The starting design was a nanobody modelled against a largely helical face of a VapC toxin family PIN domain ribonuclease from Candidatus Aerophobetes.

Target sequence: MIFIDANIVMYAVGRPHRYKEACARIIVDISEGKIPTVTDCEILQEILYRYWYIRELEKGLQVFEDFQNLVPKIFPIGREDLIESAQILRENFPVSPRDALHVAVMRNNGVNSILSTDTHFDLIPRIQRKDPLTMSDESV

Starting nanobody: QVQLQESGGGLVQAGGSLRLSCAASGNIRSLHSMGWYRQAPGKEREFVAAILFSVLLVYADSVKGRFTISRDNAKNTVYLQMNSLKPEDTAVYYCASLNQKYWGQGTQVTVSS

A model of the two together, with the target as the first chain:
Amino acid sequence: MIFIDANIVMYAVGRPHRYKEACARIIVDISEGKIPTVTDCEILQEILYRYWYIRELEKGLQVFEDFQNLVPKIFPIGREDLIESAQILRENFPVSPRDALHVAVMRNNGVNSILSTDTHFDLIPRIQRKDPLTMSDESV
Amino acid sequence: QVQLQESGGGLVQAGGSLRLSCAASGNIRSLHSMGWYRQAPGKEREFVAAILFSVLLVYADSVKGRFTISRDNAKNTVYLQMNSLKPEDTAVYYCASLNQKYWGQGTQVTVSS
């Protein structure tokens, strides 16, 4: 199972970028059941916040609605996840509190791979980052 | 619940055009992504085109440049404009929601040489 990061969806929907076509193809592959994906409730909040911040809330609501129906399993965020994320931050990996929370949720649910454009995840022990550019060719 | 209804299939000569429609009804307010799939006899169903998140258009390589997906939000209808049709486009065409929870009944497209 692979944890999907918000940047996959945002690049797919965003302006032309080297990641856009690969991320769009990944969304289609997920919809066809070719990539077994999970995410967490904080990813959903992150999507809403990022689109609100760039003044595109209507698009953000549309992405939120379809994305939460696309991903078959969405982990809740509990106190145990927050406690683990605080411990990750104490270990001084160069990750934001939000990304530390995603790592905590992954650890607490036995998920070891993340689909993300953010190379900071490469620095976290026992997490394997999957780059969208290397995924899209072999999944078809 | 969501109900999807395809229309617009038929018989056409190679090089011709058809426009398929997919009307959505029911609890559709949160349905922003829809797509078209096709299945030829003896083959697996394959992706054709989608509108994702109301804004992103994705096409299979085999139809890119010939097919255009569009949406009329007032009618809750997604269209597939198929131009420069080839015999290999012959299939039953289905519309579906992105998560593939809802499917239409299918409409036959036959392209004669």

Residues are numbered sequentially along each chain, not by an antibody scheme. The nanobody's CDR2 lay across a hydrophobic patch, with L52, F53, L56 and V58 covering target residues that included V13, I27, V28 and V63. In CDR1, H32 and S33 hydrogen-bonded to the target's D66. L98 and Q100 of CDR3 met the target's S31, while framework residues Y37 and F47 rested on its E32 and V28.

All structures and outcomes here were computed, and none was confirmed by experiment. Each design was made by changing the template, the best nanobody up to that point, and was compared with it.

S30G+L98R seemed to diminish predicted affinity. In the template, S30 lay against the target's E65, and L98 against its S31 and L70. The variant could not be placed reliably. A charged arginine may have suited the neighbourhood of L70 poorly, but its effect could not be separated from that of the glycine.

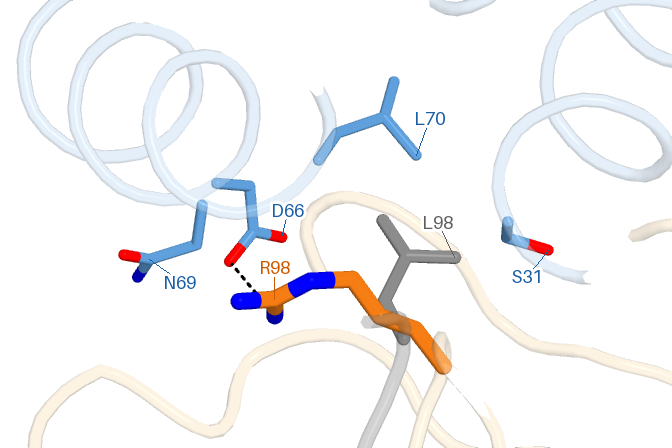
L98R is shown near target S31, D66, N69 and L70, with the old side chain gray, the new one orange and target residues blue. Dashes in these pictures mark polar contacts in a single prediction; the description keeps to bonds found in a majority of the models.

As a result of V55F, predicted affinity was gained. The valine in CDR2 had only grazed the target's V13, whereas phenylalanine packed against V13, K59 and V63. Its longer nonpolar reach probably outweighed losses elsewhere, including the hydrogen bond from binder Q100 to target S31. This design became the template.

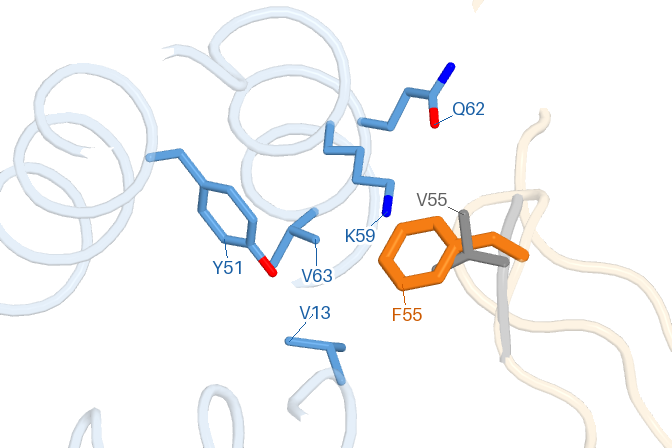
V55F is shown with target V13, K59 and V63.

With F53Y, the binder's modelled hold became far looser. The ring still met the target's V13, V63 and D66 but left I27, and binder H32 lost a hydrogen bond to target E65. Tyrosine adds only a hydroxyl, so the likely cost was placing a polar group in a greasy site without a bonding partner.

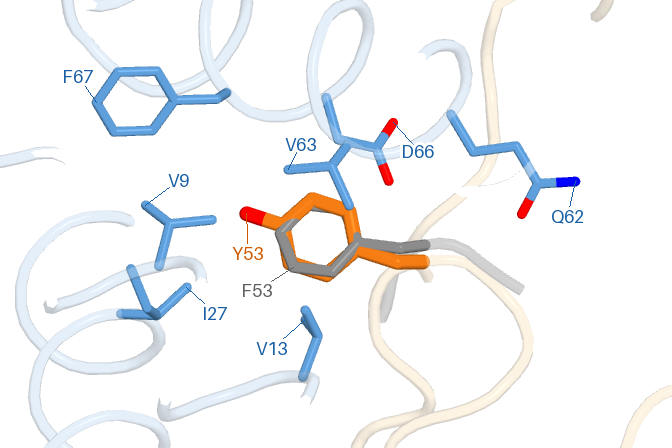
F53Y is shown among target V13, I27, V63 and D66.

L52R+Q100F appeared to reduce computed affinity sharply. L52 had rested on the target's I27, while Q100 had skimmed its S31 and E32. No dependable binding arrangement emerged. Pushing a charge into the hydrophobic patch is a plausible cause, although neither change was tested alone.

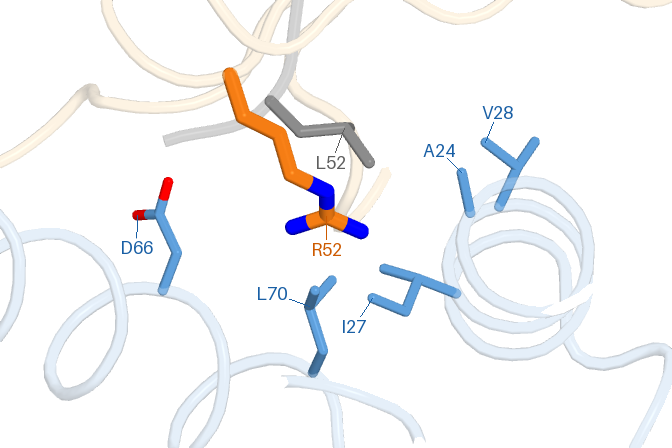
L52R is overlaid on the template's pose beside target I27, V28 and L70.

F53Y+F55I led to a large loss of predicted affinity. It replaced both rings that lay against the target's V13 and V63, and the nanobody's position became uncertain. F53Y had already been costly by itself, so little could be concluded about isoleucine.

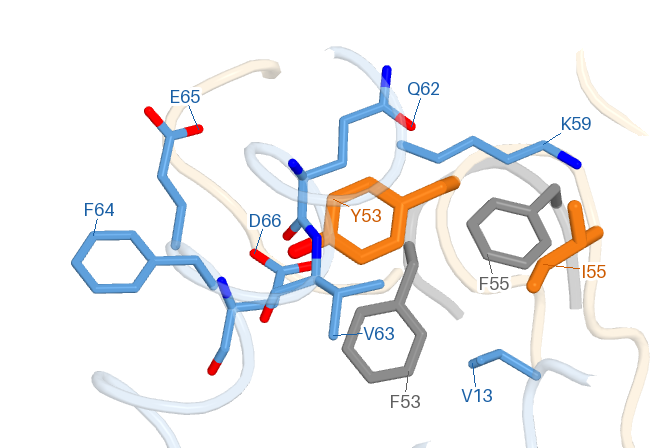
F53Y+F55I is overlaid on the template's pose near target V13, K59, V63 and D66.

The next change was L52F+N99G, and the modelled grip was tighter. Where leucine had reached only the target's I27, F52 spanned I27, V28, S31 and L70, and the neighbouring binder F53 picked up target F67 and L70. G99 made only glancing contact. The contacts suggest that the larger ring filled spare room, though the glycine may have helped too. Both changes entered the template.

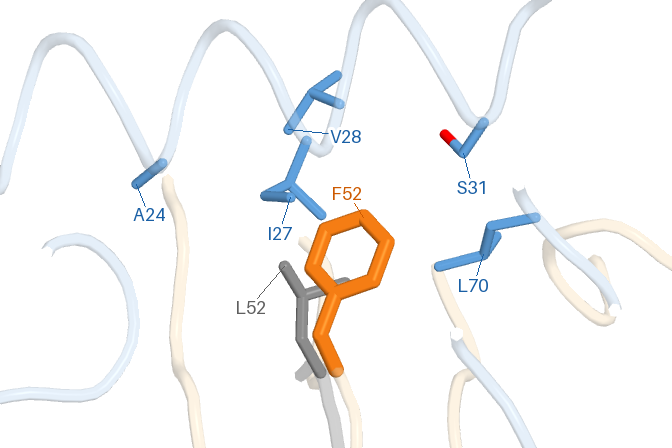
L52F is shown with target I27, V28, S31 and L70.

S33N seemed to leave predicted affinity intact. Serine's hydrogen bonds to the target's D66 gave way to a bond from asparagine to that residue's backbone, plus packing against L70. Binder H32 also traded a hydrogen bond with target E65 for one with D66. The exchanges apparently balanced, and the template kept serine.

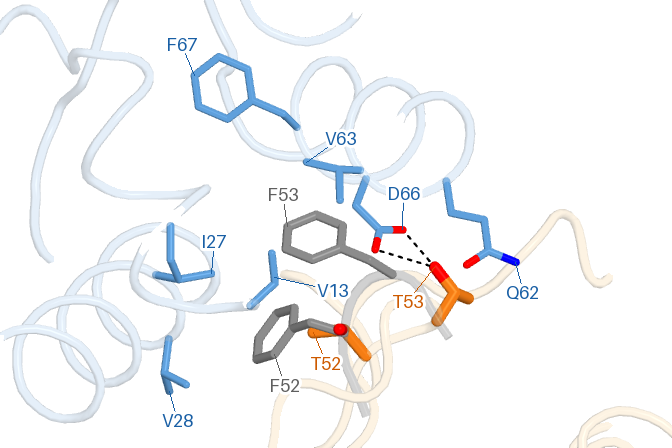
F52T+F53T is shown with target V13, I27, V28 and V63.

Taken in their proper order, the design in which F52T+F53T was made preceded S33N, on the same template, and was predicted to diminish affinity greatly. The two rings had together covered the target from V13, I27 and V28 across to V63, F67 and L70. With threonines there, no reliable placement was found, presumably because short, partly polar side chains could not cover that surface.

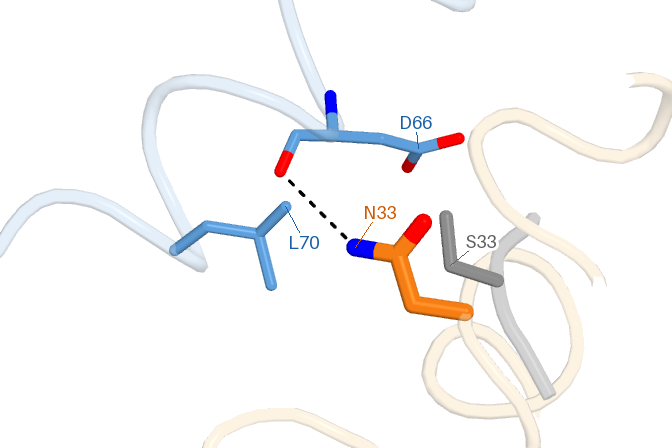
S33N is shown beside target D66 and L70.

With L98M+G99H, the computed hold grew tighter. Both CDR3 positions touched the target only lightly, before and after, around its S31 and L70. Binder Q100 did settle against target E32, but the contacts offered little further explanation. The pair was carried into the template.

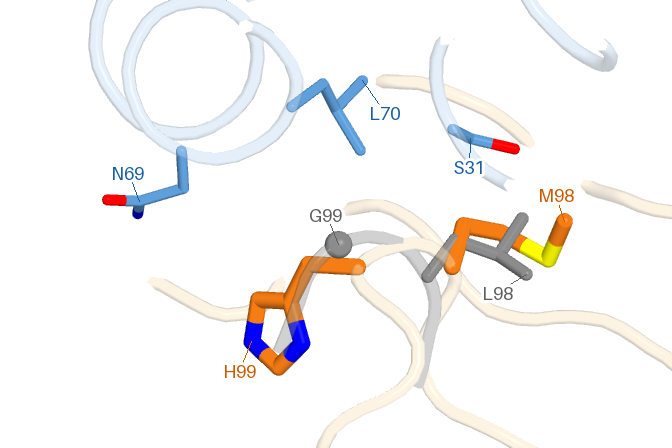
L98M+G99H is shown near target S31, N69 and L70.

S30A+F52Y seemed to weaken predicted affinity severely. Position 30 stayed at the fringe. Y52 formed a hydrogen bond to the target's S31, but both it and binder F53 lost their packing on target L70. The hydroxyl may have nudged the rings out of place, a reminder that a new hydrogen bond need not repay lost packing.

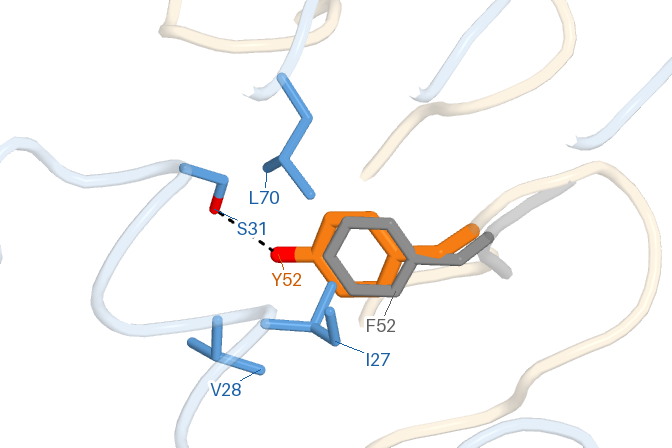
F52Y is shown with target I27, V28, S31 and L70.

As a result of F55H+V58L, much predicted affinity was lost. H55 kept the target's K59 and hydrogen-bonded to Q62, but gave up V13 and V63, while L58 retained valine's partners, target A24 and V28. The binder's F52 and F53 also left target L70, and its K64 lost a salt bridge to target E21. Either histidine's polarity or leucine's extra bulk could have been responsible.

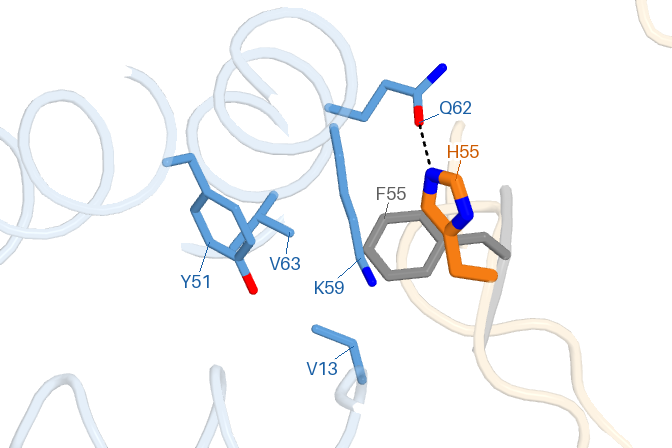
F55H is shown with target V13, K59, Q62 and V63.

For H32Y+F53K, the modelled grip was far looser. K53 abandoned the hydrophobic patch for a salt bridge with the target's E65, and Y32 lay against target N69 without histidine's hydrogen bonds. The nanobody shifted, and its S33 lost its bonds to target D66. The new charge pair apparently could not compensate for disturbing both the nonpolar and the polar anchors.

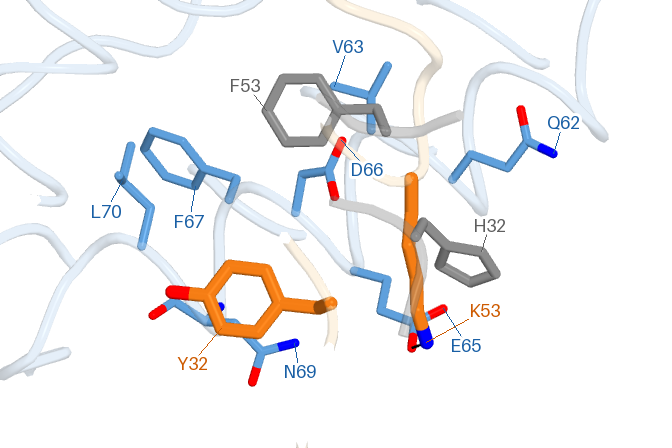
H32Y+F53K is shown near target E65, D66, N69 and L70.

F55M+L56D appeared to cut computed affinity steeply. F55 had covered the target's V13, K59 and V63, and L56 its A12 and V13. The variant had no trustworthy placement. Aspartate is costly to strip of water against such nonpolar residues, though losing the ring may also have mattered.

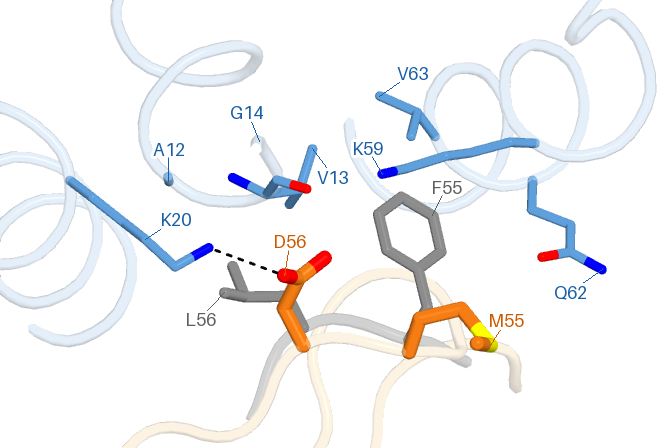
F55M+L56D is shown with target A12, V13, K59 and V63.

V58T brought a loss of predicted affinity. Valine had packed against the target's A24 and V28, which threonine merely brushed. The two side chains are nearly the same shape, so this isolated change suggests that the site preferred a methyl group to a hydroxyl.

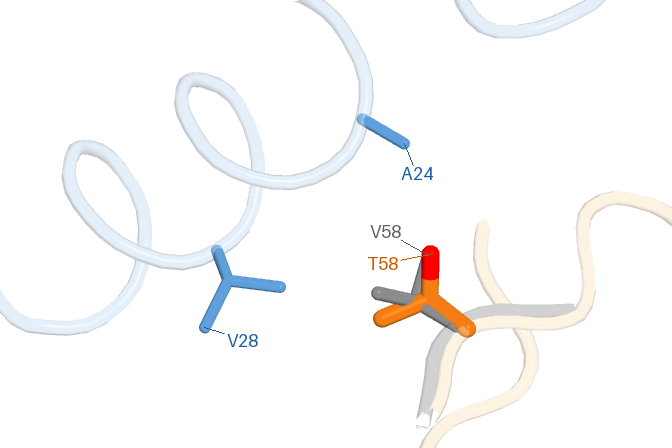
V58T is shown beside target A24 and V28.

Under S33H+F55L, the expected hold was much looser. L55 found no lasting contact where phenylalanine had met the target's V13, K59 and V63. H33 reached target D66 and L70, but the nanobody moved, and its H32 slid from target Q62 and D66 toward N69. Crowding at 33 and lost packing at 55 may both have contributed.

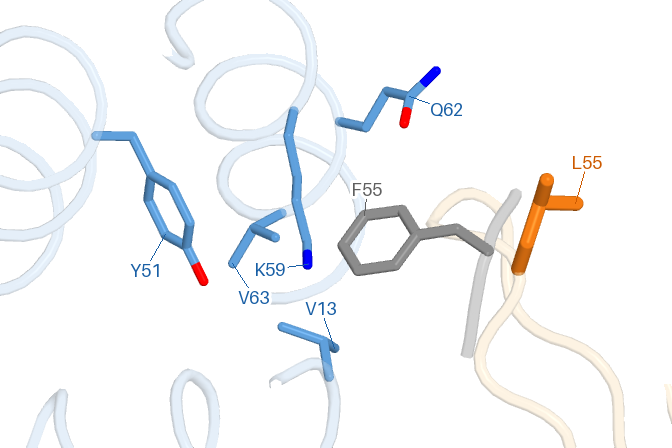
F55L is shown with target V13, K59 and V63.

S54N+F55V seemed to leave predicted affinity about where it was. V55 held on to the target's V13 and K59 but not V63, while N54 gained packing on target Q62, and binder F53 on target V9 and I27. Since phenylalanine had earlier outperformed valine, these gains probably offset the smaller side chain. The template stayed unchanged.

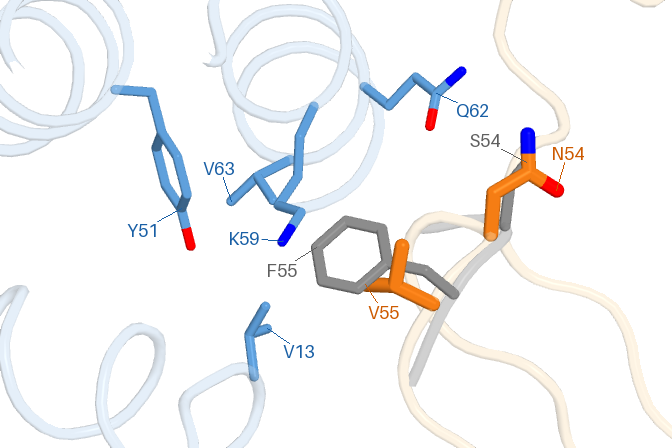
S54N+F55V is shown near target V13, K59, Q62 and V63.

Following L31W+V58A, predicted affinity fell substantially. A58 lost the target's A24 and scarcely reached V28. L31 had only grazed target D66, and tryptophan made no consistent contact, although binder S30 gained a hydrogen bond to D66. Lost packing at 58 would echo the threonine result, but the bulky tryptophan could share the blame.

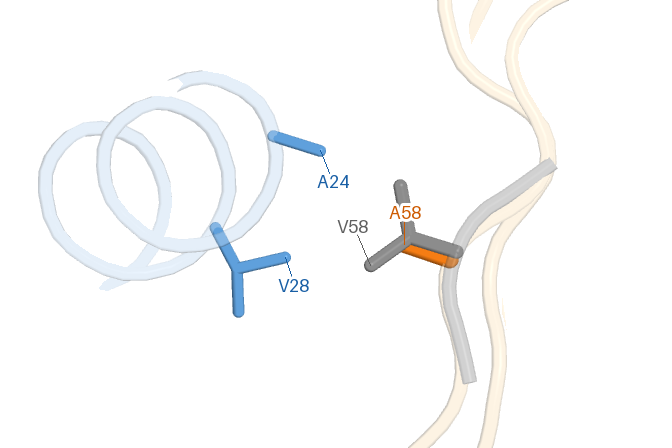
V58A is shown beside target A24 and V28.

The best design overall carried L52F+V55F+L98M+N99H and was predicted to bind far better than the starting nanobody, with a confidently modelled interface.

Final sequence: QVQLQESGGGLVQAGGSLRLSCAASGNIRSLHSMGWYRQAPGKEREFVAAIFFSFLLVYADSVKGRFTISRDNAKNTVYLQMNSLKPEDTAVYYCASMHQKYWGQGTQVTVSS

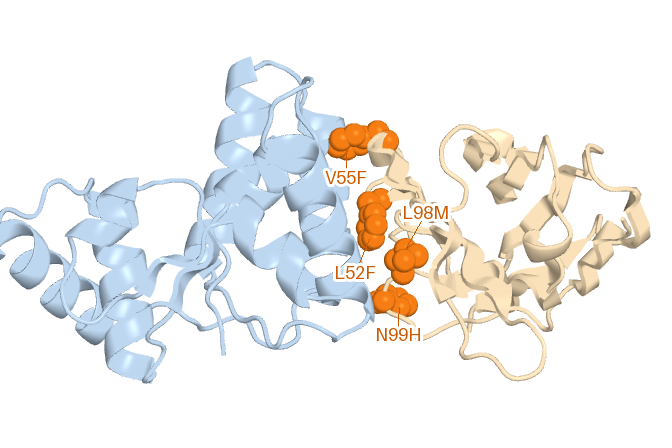
The whole final complex is shown with the target pale blue, the binder pale orange and the side chains that differ from the start as orange spheres.

Against this target, the predictions favored a nonpolar CDR2 bordered by polar anchors. Phenylalanines at binder positions 52, 53 and 55 covered the patch formed by the target's V13, I27, V28, V63, F67 and L70, although valine served at 55 when paired with N54. Binder L56 and V58 completed the cover with aliphatic side chains. At the edge, the binder's H32 and a compact polar residue at 33, serine or asparagine, hydrogen-bonded around the target's D66, while framework Y37 and K64 engaged its E32 and E21. M98 and H99 were favored as a pair, for unclear reasons. The predictions argued most directly against a hydroxyl at 53 or 58 and, from combined changes, against polar or charged residues at 52, 53, 55 and 56, or a smaller residue at 58. New hydrogen bonds and salt bridges did not rescue designs that gave up the central hydrophobic packing.